Interviewer: The target is YabP, a sporulation protein from Bacillota. The site lies mainly along its strands and adjoining loops, and the binder is an 80-residue minibinder.

The target sequence: MEENIKKHCVSINERKEVFIDGILKLDSFDKNEFLISTSKGYLHITGKDLTLGNMDMEKGTLSINGSIDSVSYLNSSTEQNKEGFFKKLFK

The starting binder: SLPLFRVKSPENKISVARNILKTAEKIEKLEKEEGKEEKKESLLSKLYDFLFRVFGEDVSGMDLEEIKEQALKFGKEAEQ

This is the structural model for those sequences.
Amino acid sequence: MEENIKKHCVSINERKEVFIDGILKLDSFDKNEFLISTSKGYLHITGKDLTLGNMDMEKGTLSINGSIDSVSYLNSSTEQNKEGFFKKLFK
Amino acid sequence: SLPLFRVKSPENKISVARNILKTAEKIEKLEKEEGKEEKKESLLSKLYDFLFRVFGEDVSGMDLEEIKEQALKFGKEAEQ
Repeated sequence: MEENIKKHCVSINERKEVFIDGILKLDSFDKNEFLISTSKGYLHITGKDLTLGNMDMEKGTLSINGSIDSVSYLNSSTEQNKEGFFKKLFK
Repeated sequence: SLPLFRVKSPENKISVARNILKTAEKIEKLEKEEGKEEKKESLLSKLYDFLFRVFGEDVSGMDLEEIKEQALKFGKEAEQ
């Protein structure tokens, strides 16, 4: 039952650490960006020298360390935003 | 299908290895606990998907000791 109702929260500390819960899946990452599926949509995080910290697949939590530039949700109503992101991610 | 991870930096490779090891150890603990089979199977499925994303290979059926050995090798190669 614990997996049926999960609160989603994003904490940004000093622009150096992002802690996220309510995640479903880490979709993609490298040193400049993370794409994460969450219960509230796709979360896109960008920055510099980003590293994966602790991931708890049971609880659905994830931490990211580095220099954080942006945190945004891609669950836009415009299809252009979604399509552009996917093209960038797959190039 | 989802893209495979492109883990190039040594720091990220070490972190990936550490997280794989941690998850495998959690599954081993769940194997020893009665009434935790559904939780164990769910976590194991998530670990297999993560391993496929890291290594690009279907690892279903690989036992936990093999998984831990592969993670250790992956992390050690990153340190060199």

What kind of evidence do we have?

Designer: Every structure and outcome here is computed, with no measured affinity behind it. Each step mutates the binder and is compared with the template, the best design so far.

Interviewer: What comes of arginine in place of Pro3 and alanine in place of Ser15?

Designer: Pro3, in the opening loop, rests on target Phe90, while Ser15, in helix 1, hydrogen-bonds to the target backbone at Leu52 and Gly53. The modelled interaction gets stronger, and this becomes the template. Arg3 grazes target Asp27, and Ala15 loses the hydrogen bonds but stays against Leu52. Alanine's preference for helices may help, though neither mutation is tested alone.

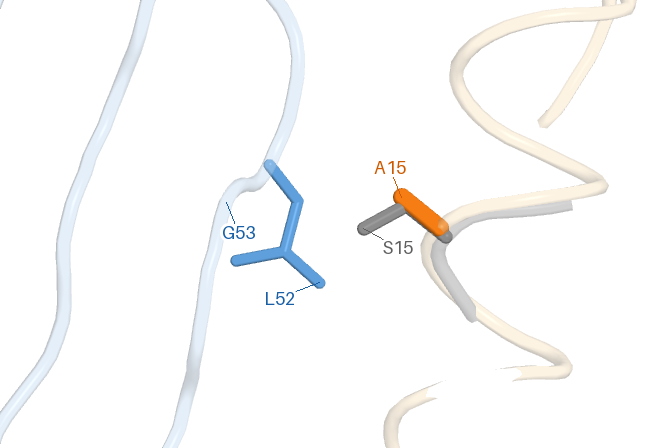
Alanine in place of Ser15 beside target Leu52 and Gly53, with the old side chain gray, the new one orange and target residues blue. The close-ups each come from a single predicted structure, whose polar contacts are dashed; the discussion ignores those that don't recur across predictions.

Interviewer: And arginine in place of Lys13, isoleucine in place of Asn19 and alanine in place of Leu51?

Designer: Only Asn19, in helix 1, has steady contacts, including hydrogen bonds to the target backbone at Gly53 and Met55. The predicted interaction strengthens, so all three carry forward. Ile19 lies against target Leu52 and Met55, a greasy surface that plausibly suits it better, although the other mutations may contribute.

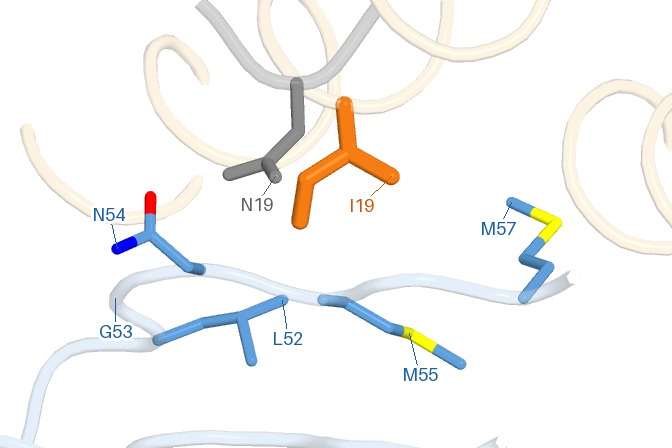
Isoleucine in place of Asn19, with target Leu52, Gly53, Asn54, Met55 and Met57.

Interviewer: What about alanine in place of Glu38 and valine in place of Leu43, both in helix 2?

Designer: Glu38 has no steady partner, and Leu43 touches target Met57 and Glu58. The modelled interaction is about the same, so the template stays. The shorter valine reaches only Glu58, suggesting that this position's contact with Met57 is dispensable.

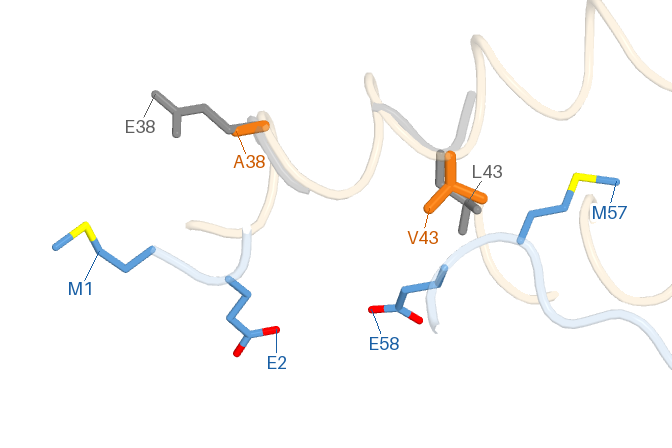
Valine in place of Leu43 and alanine in place of Glu38, with target Met1, Glu2, Met57 and Glu58.

Interviewer: How about valine in place of Glu11, valine in place of Lys39 and glutamate in place of Ser42?

Designer: Glu11 brushes target Thr51, Lys39 forms a salt bridge with target Glu58, and Ser42 makes no lasting contact. Predicted strength hardly moves, and the template stands. Val11 settles against Thr51, but the bridge goes and binder Phe50 loses target Met55. Gains and losses may cancel.

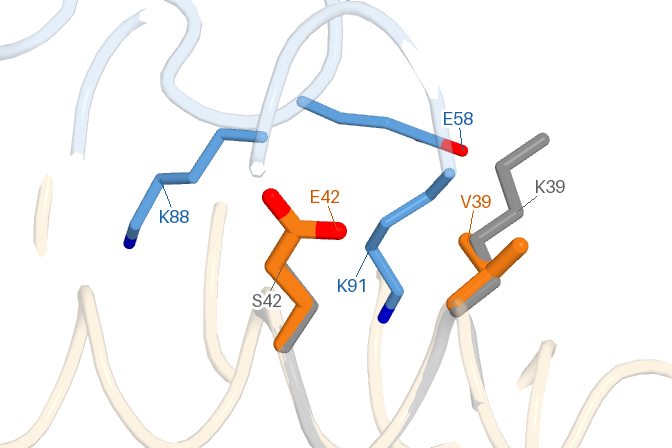
Valine in place of Lys39 and glutamate in place of Ser42, with the old binder overlaid on the new pose and target Glu58, Lys88 and Lys91 drawn.

Interviewer: What follows from leucine in place of Asn12, histidine in place of Lys26 and methionine in place of Lys46?

Designer: In helix 1, Asn12 hydrogen-bonds to the target backbone at Leu50 and Leu52, and Lys26 pairs with target Asp56 and Glu58. Lys46, in helix 2, bonds to the backbone of target Met57. The modelled interaction gets far weaker, and the mutations are dropped. All three new residues touch the target, and His26 hydrogen-bonds to Glu58, but the backbone bonds and salt bridges vanish. Packing probably cannot replace them, though no single loss can be blamed.

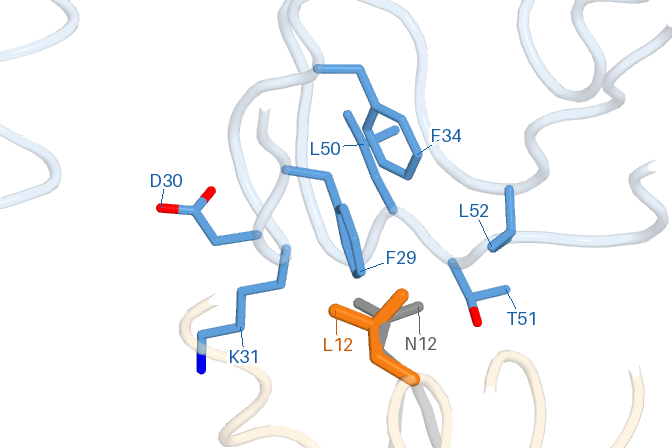
Leucine in place of Asn12, among target residues including Phe29, Asp30, Leu50, Thr51 and Leu52.

Interviewer: And lysine in place of Arg6 with glutamine in place of Lys22?

Designer: Arg6 skims target Leu89 and Phe90, as Lys22 does target Asn54. The computed interaction holds level, leaving the template as it is. Neither replacement has a steady contact, so those light touches probably matter little.

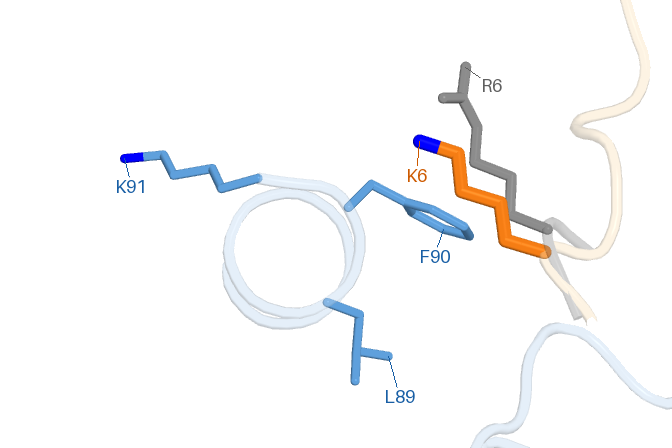
Lysine in place of Arg6, with target Leu89, Phe90 and Lys91.

Interviewer: What of tyrosine in place of Arg3, serine in place of Arg6 and tyrosine in place of Phe50?

Designer: In this template Arg3 lies on target Phe86 and Phe90, Arg6 has only its light touches, and Phe50, in helix 2, sits against target Met55 and Met57. A far weaker interaction is predicted, so the template is kept. Both tyrosines retain their predecessors' partners, and Ser6 grazes target Phe29 and Asp30. The contacts don't explain the drop, though a hydroxyl beside the methionines may be costly.

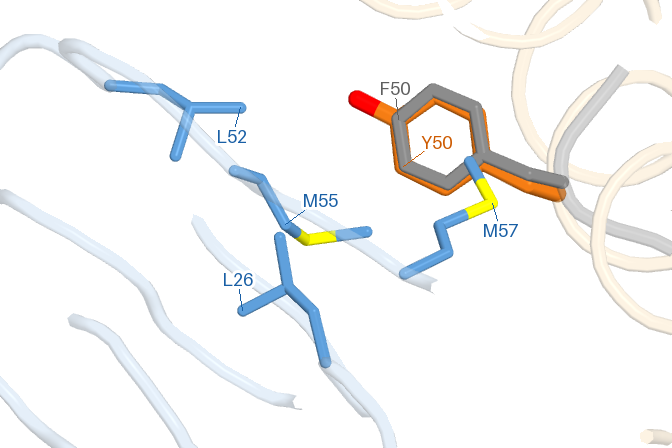
Tyrosine in place of Phe50, with target Leu26, Leu52, Met55 and Met57.

Interviewer: How does leucine in place of Ile19 fare, with alanine in place of Glu38?

Designer: Ile19 touches target Leu52 and Met55, while Glu38 has no partner. The modelled interaction weakens, and neither is adopted. Leu19 trades Leu52 for target Met57, and binder Phe50 loses Met55. Since Ala38 also appears in a neutral step, side-chain shape at position 19 is the likelier cause.

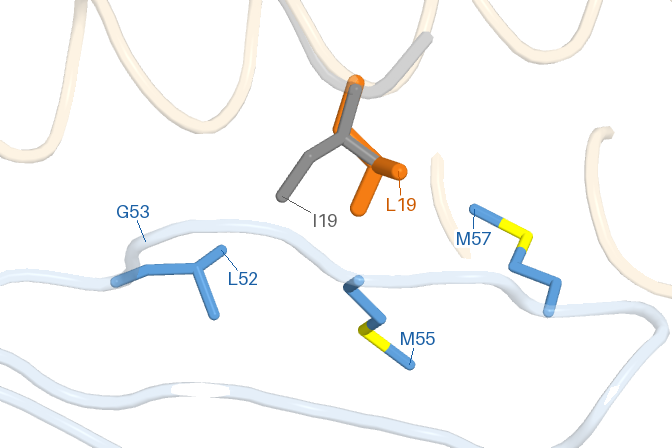
Leucine in place of Ile19, with target Leu52, Gly53, Met55 and Met57.

Interviewer: What about aspartate in place of Ser9, arginine in place of Lys26 and leucine in place of Glu79?

Designer: Lys26 bridges to target Asp56 and Glu58, whereas Ser9, in a loop, and Glu79, in helix 3, lack steady contacts. This step makes the modelled interaction stronger and gives a new template. Asp9 meets target Lys31, Arg26 bridges to Glu58 alone, and Leu79 stays off the interface. An acid near Lys31 may help, but the credit cannot be divided.

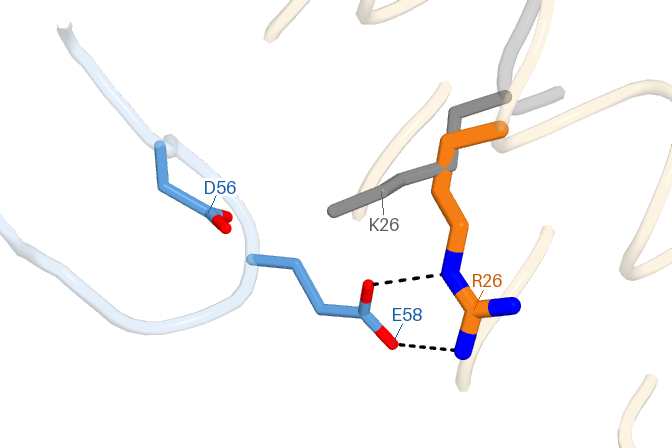
Arginine in place of Lys26, with target Asp56 and Glu58.

Interviewer: And isoleucine in place of Leu30 with tyrosine in place of Phe50?

Designer: Leu30 only just reaches target Glu58, and Phe50 rests on target Met55 and Met57. The predicted interaction gets weaker, so both are discarded. Those contacts persist, and binder Lys22 even gains a hydrogen bond to target Asn54. Tyr50 is now common to two weakened designs, which suggests, without isolating it, that its hydroxyl suits this nonpolar patch poorly.

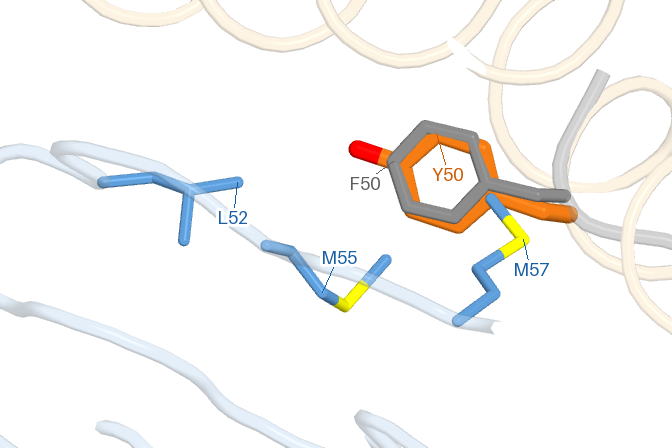
Tyrosine in place of Phe50, with target Leu52, Met55 and Met57.

Interviewer: What happens with isoleucine in place of Phe5 and phenylalanine in place of Glu57?

Designer: Both sit in binder loops, Phe5 against target Leu26 and Phe29, Glu57 without a partner. There is little change in the modelled interaction, and none to the template. Ile5 keeps only Phe29, and Phe57 finds nothing. Binder Lys22 bonds to target Asn54, while binder Arg53 shifts its packing from target Asp27 to Lys25. Covering Phe29 may be enough.

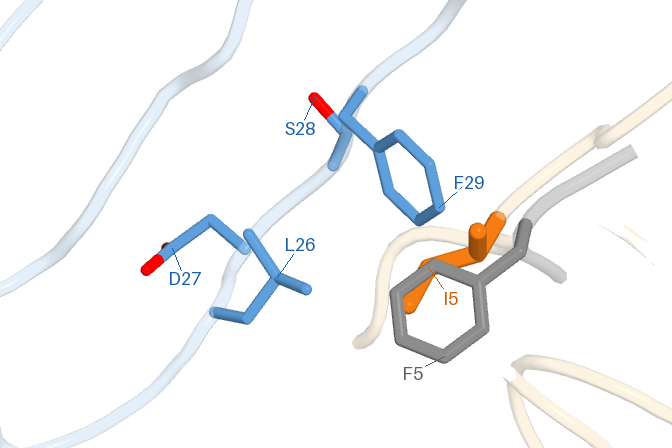
Isoleucine in place of Phe5, with target Leu26, Asp27, Ser28 and Phe29.

Interviewer: Suppose isoleucine in place of Phe5 comes with asparagine in place of Glu25?

Designer: Phe5 starts with the same partners, and Glu25, in helix 1, has none. Predicted strength is again similar, and the template remains. Ile5 holds target Phe29, binder Lys22 bonds to target Asn54 and Met55, and binder Asp49 bridges to target Lys25. A ring seems optional at position 5, unless those gains mask its loss.

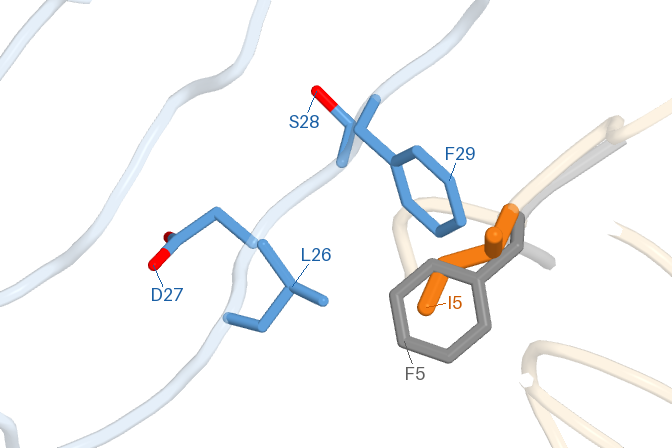
Isoleucine in place of Phe5, beside the target stretch from Leu26 to Phe29.

Interviewer: And glutamate in place of Lys29 with alanine in place of Ser45?

Designer: Neither helical residue steadily touches the target. The computed interaction is essentially unchanged, so neither mutation is kept. The replacements also stay clear, which may explain why a charge reversal is tolerated. Binder Lys22 gains a backbone bond to target Met55 without evident benefit.

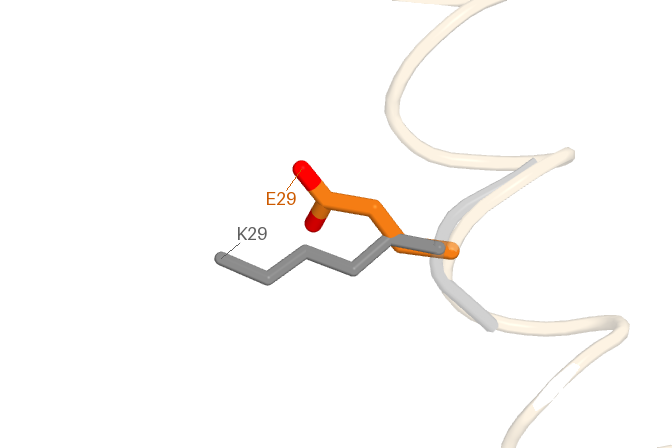
Glutamate in place of Lys29, with no target residue near enough to draw.

Interviewer: What comes of asparagine in place of Arg26, lysine in place of Leu43 and valine in place of Phe50?

Designer: Arg26 pairs with target Glu58, Leu43 touches target Met57 and Glu58, and Phe50 spans target Met55 and Met57. The modelled interaction becomes much weaker, and the template stays. Asn26 loses contact, Lys43 bridges to Glu58 but leaves Met57, and Val50 reaches only Met57. Binder Lys39 also loses its salt bridge, and binder Lys46 its backbone bond. The damage probably accumulates around this target loop.

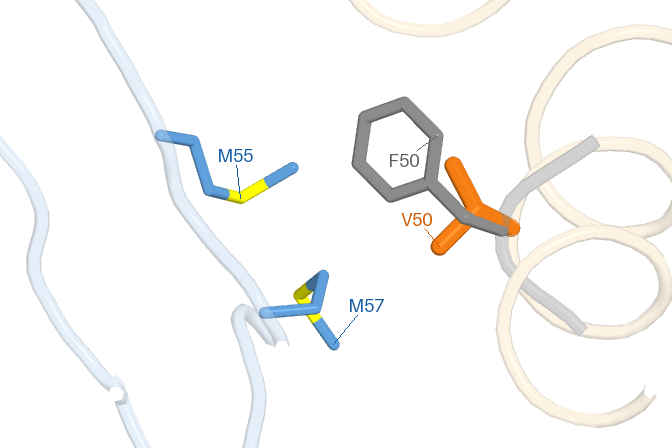
Valine in place of Phe50, with target Met55 and Met57.

Interviewer: How about aspartate in place of Glu11 and glutamine in place of Lys46?

Designer: Glu11 leans on target Thr51, and Lys46 both touches target Met57 and bonds to its backbone. The predicted interaction stays about level, so the template holds. Asp11 scarcely reaches Thr51, and Gln46 keeps the packing without the bond, which therefore looks expendable.

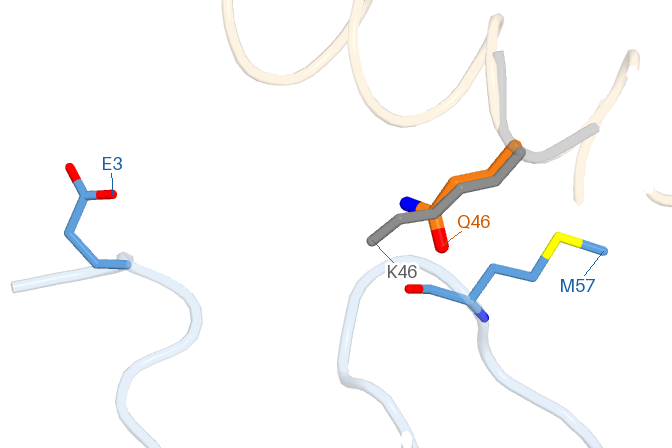
Glutamine in place of Lys46, with target Glu3 and Met57.

Interviewer: And lysine in place of Arg6, asparagine in place of Glu25 and alanine in place of Ser45?

Designer: Only Arg6 reaches the target, brushing its Phe90. No real shift appears in the modelled interaction, and nothing carries forward. None of the new residues makes steady contact, consistent with peripheral positions.

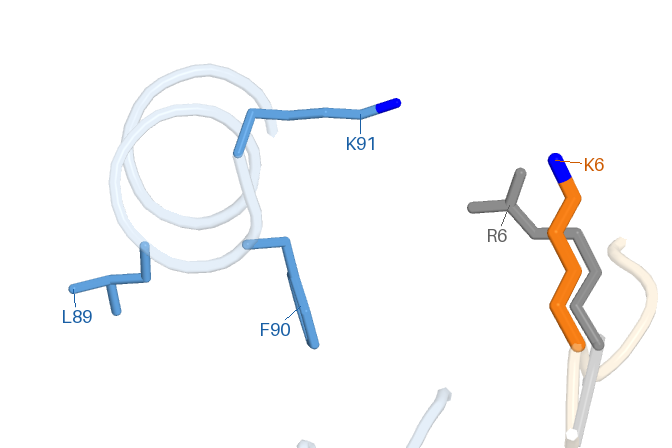
Lysine in place of Arg6, shown with target Leu89, Phe90 and Lys91.

Interviewer: Which design is best overall?

Designer: The template from the ninth step, carrying Arg3, Asp9, Arg13, Ala15, Ile19, Arg26, Ala51 and Leu79. Its modelled interaction is far stronger than the starting binder's, and its interface is predicted with confidence.

Its sequence: SLRLFRVKDPENRIAVARIILKTAERIEKLEKEEGKEEKKESLLSKLYDFAFRVFGEDVSGMDLEEIKEQALKFGKEALQ

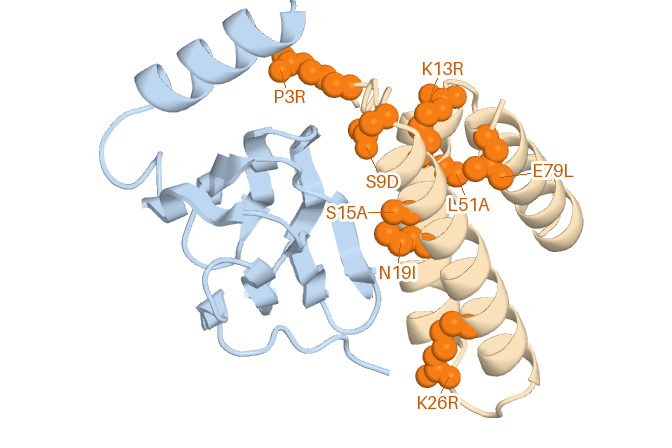
The whole final complex, with the target pale blue, the binder pale orange and side chains that differ from the start as orange spheres.

Interviewer: So what does this target want from a binder?

Designer: The predictions favor nonpolar cover for target Leu52, Met55 and Met57, supplied by a small Ala15, a branched Ile19 and an aromatic Phe50. Binder Phe5, Val7 and Val16 cover target Phe29, with isoleucine tolerated at position 5, and Arg3 lies on target Phe86 and Phe90.

They also favor polar side chains that bond to the target's backbone, namely Asn12, Arg18 and Arg53, though the last two are never varied. Complementary charges complete the site, with Arg26 and Lys39 at target Glu58 and Asp9 near target Lys31.

Because the mutations come in groups, the warnings are inferences. The predictions argue against tyrosine or a small side chain at binder position 50, leucine at 19, and giving up several polar contacts together, particularly those at 12 and 26.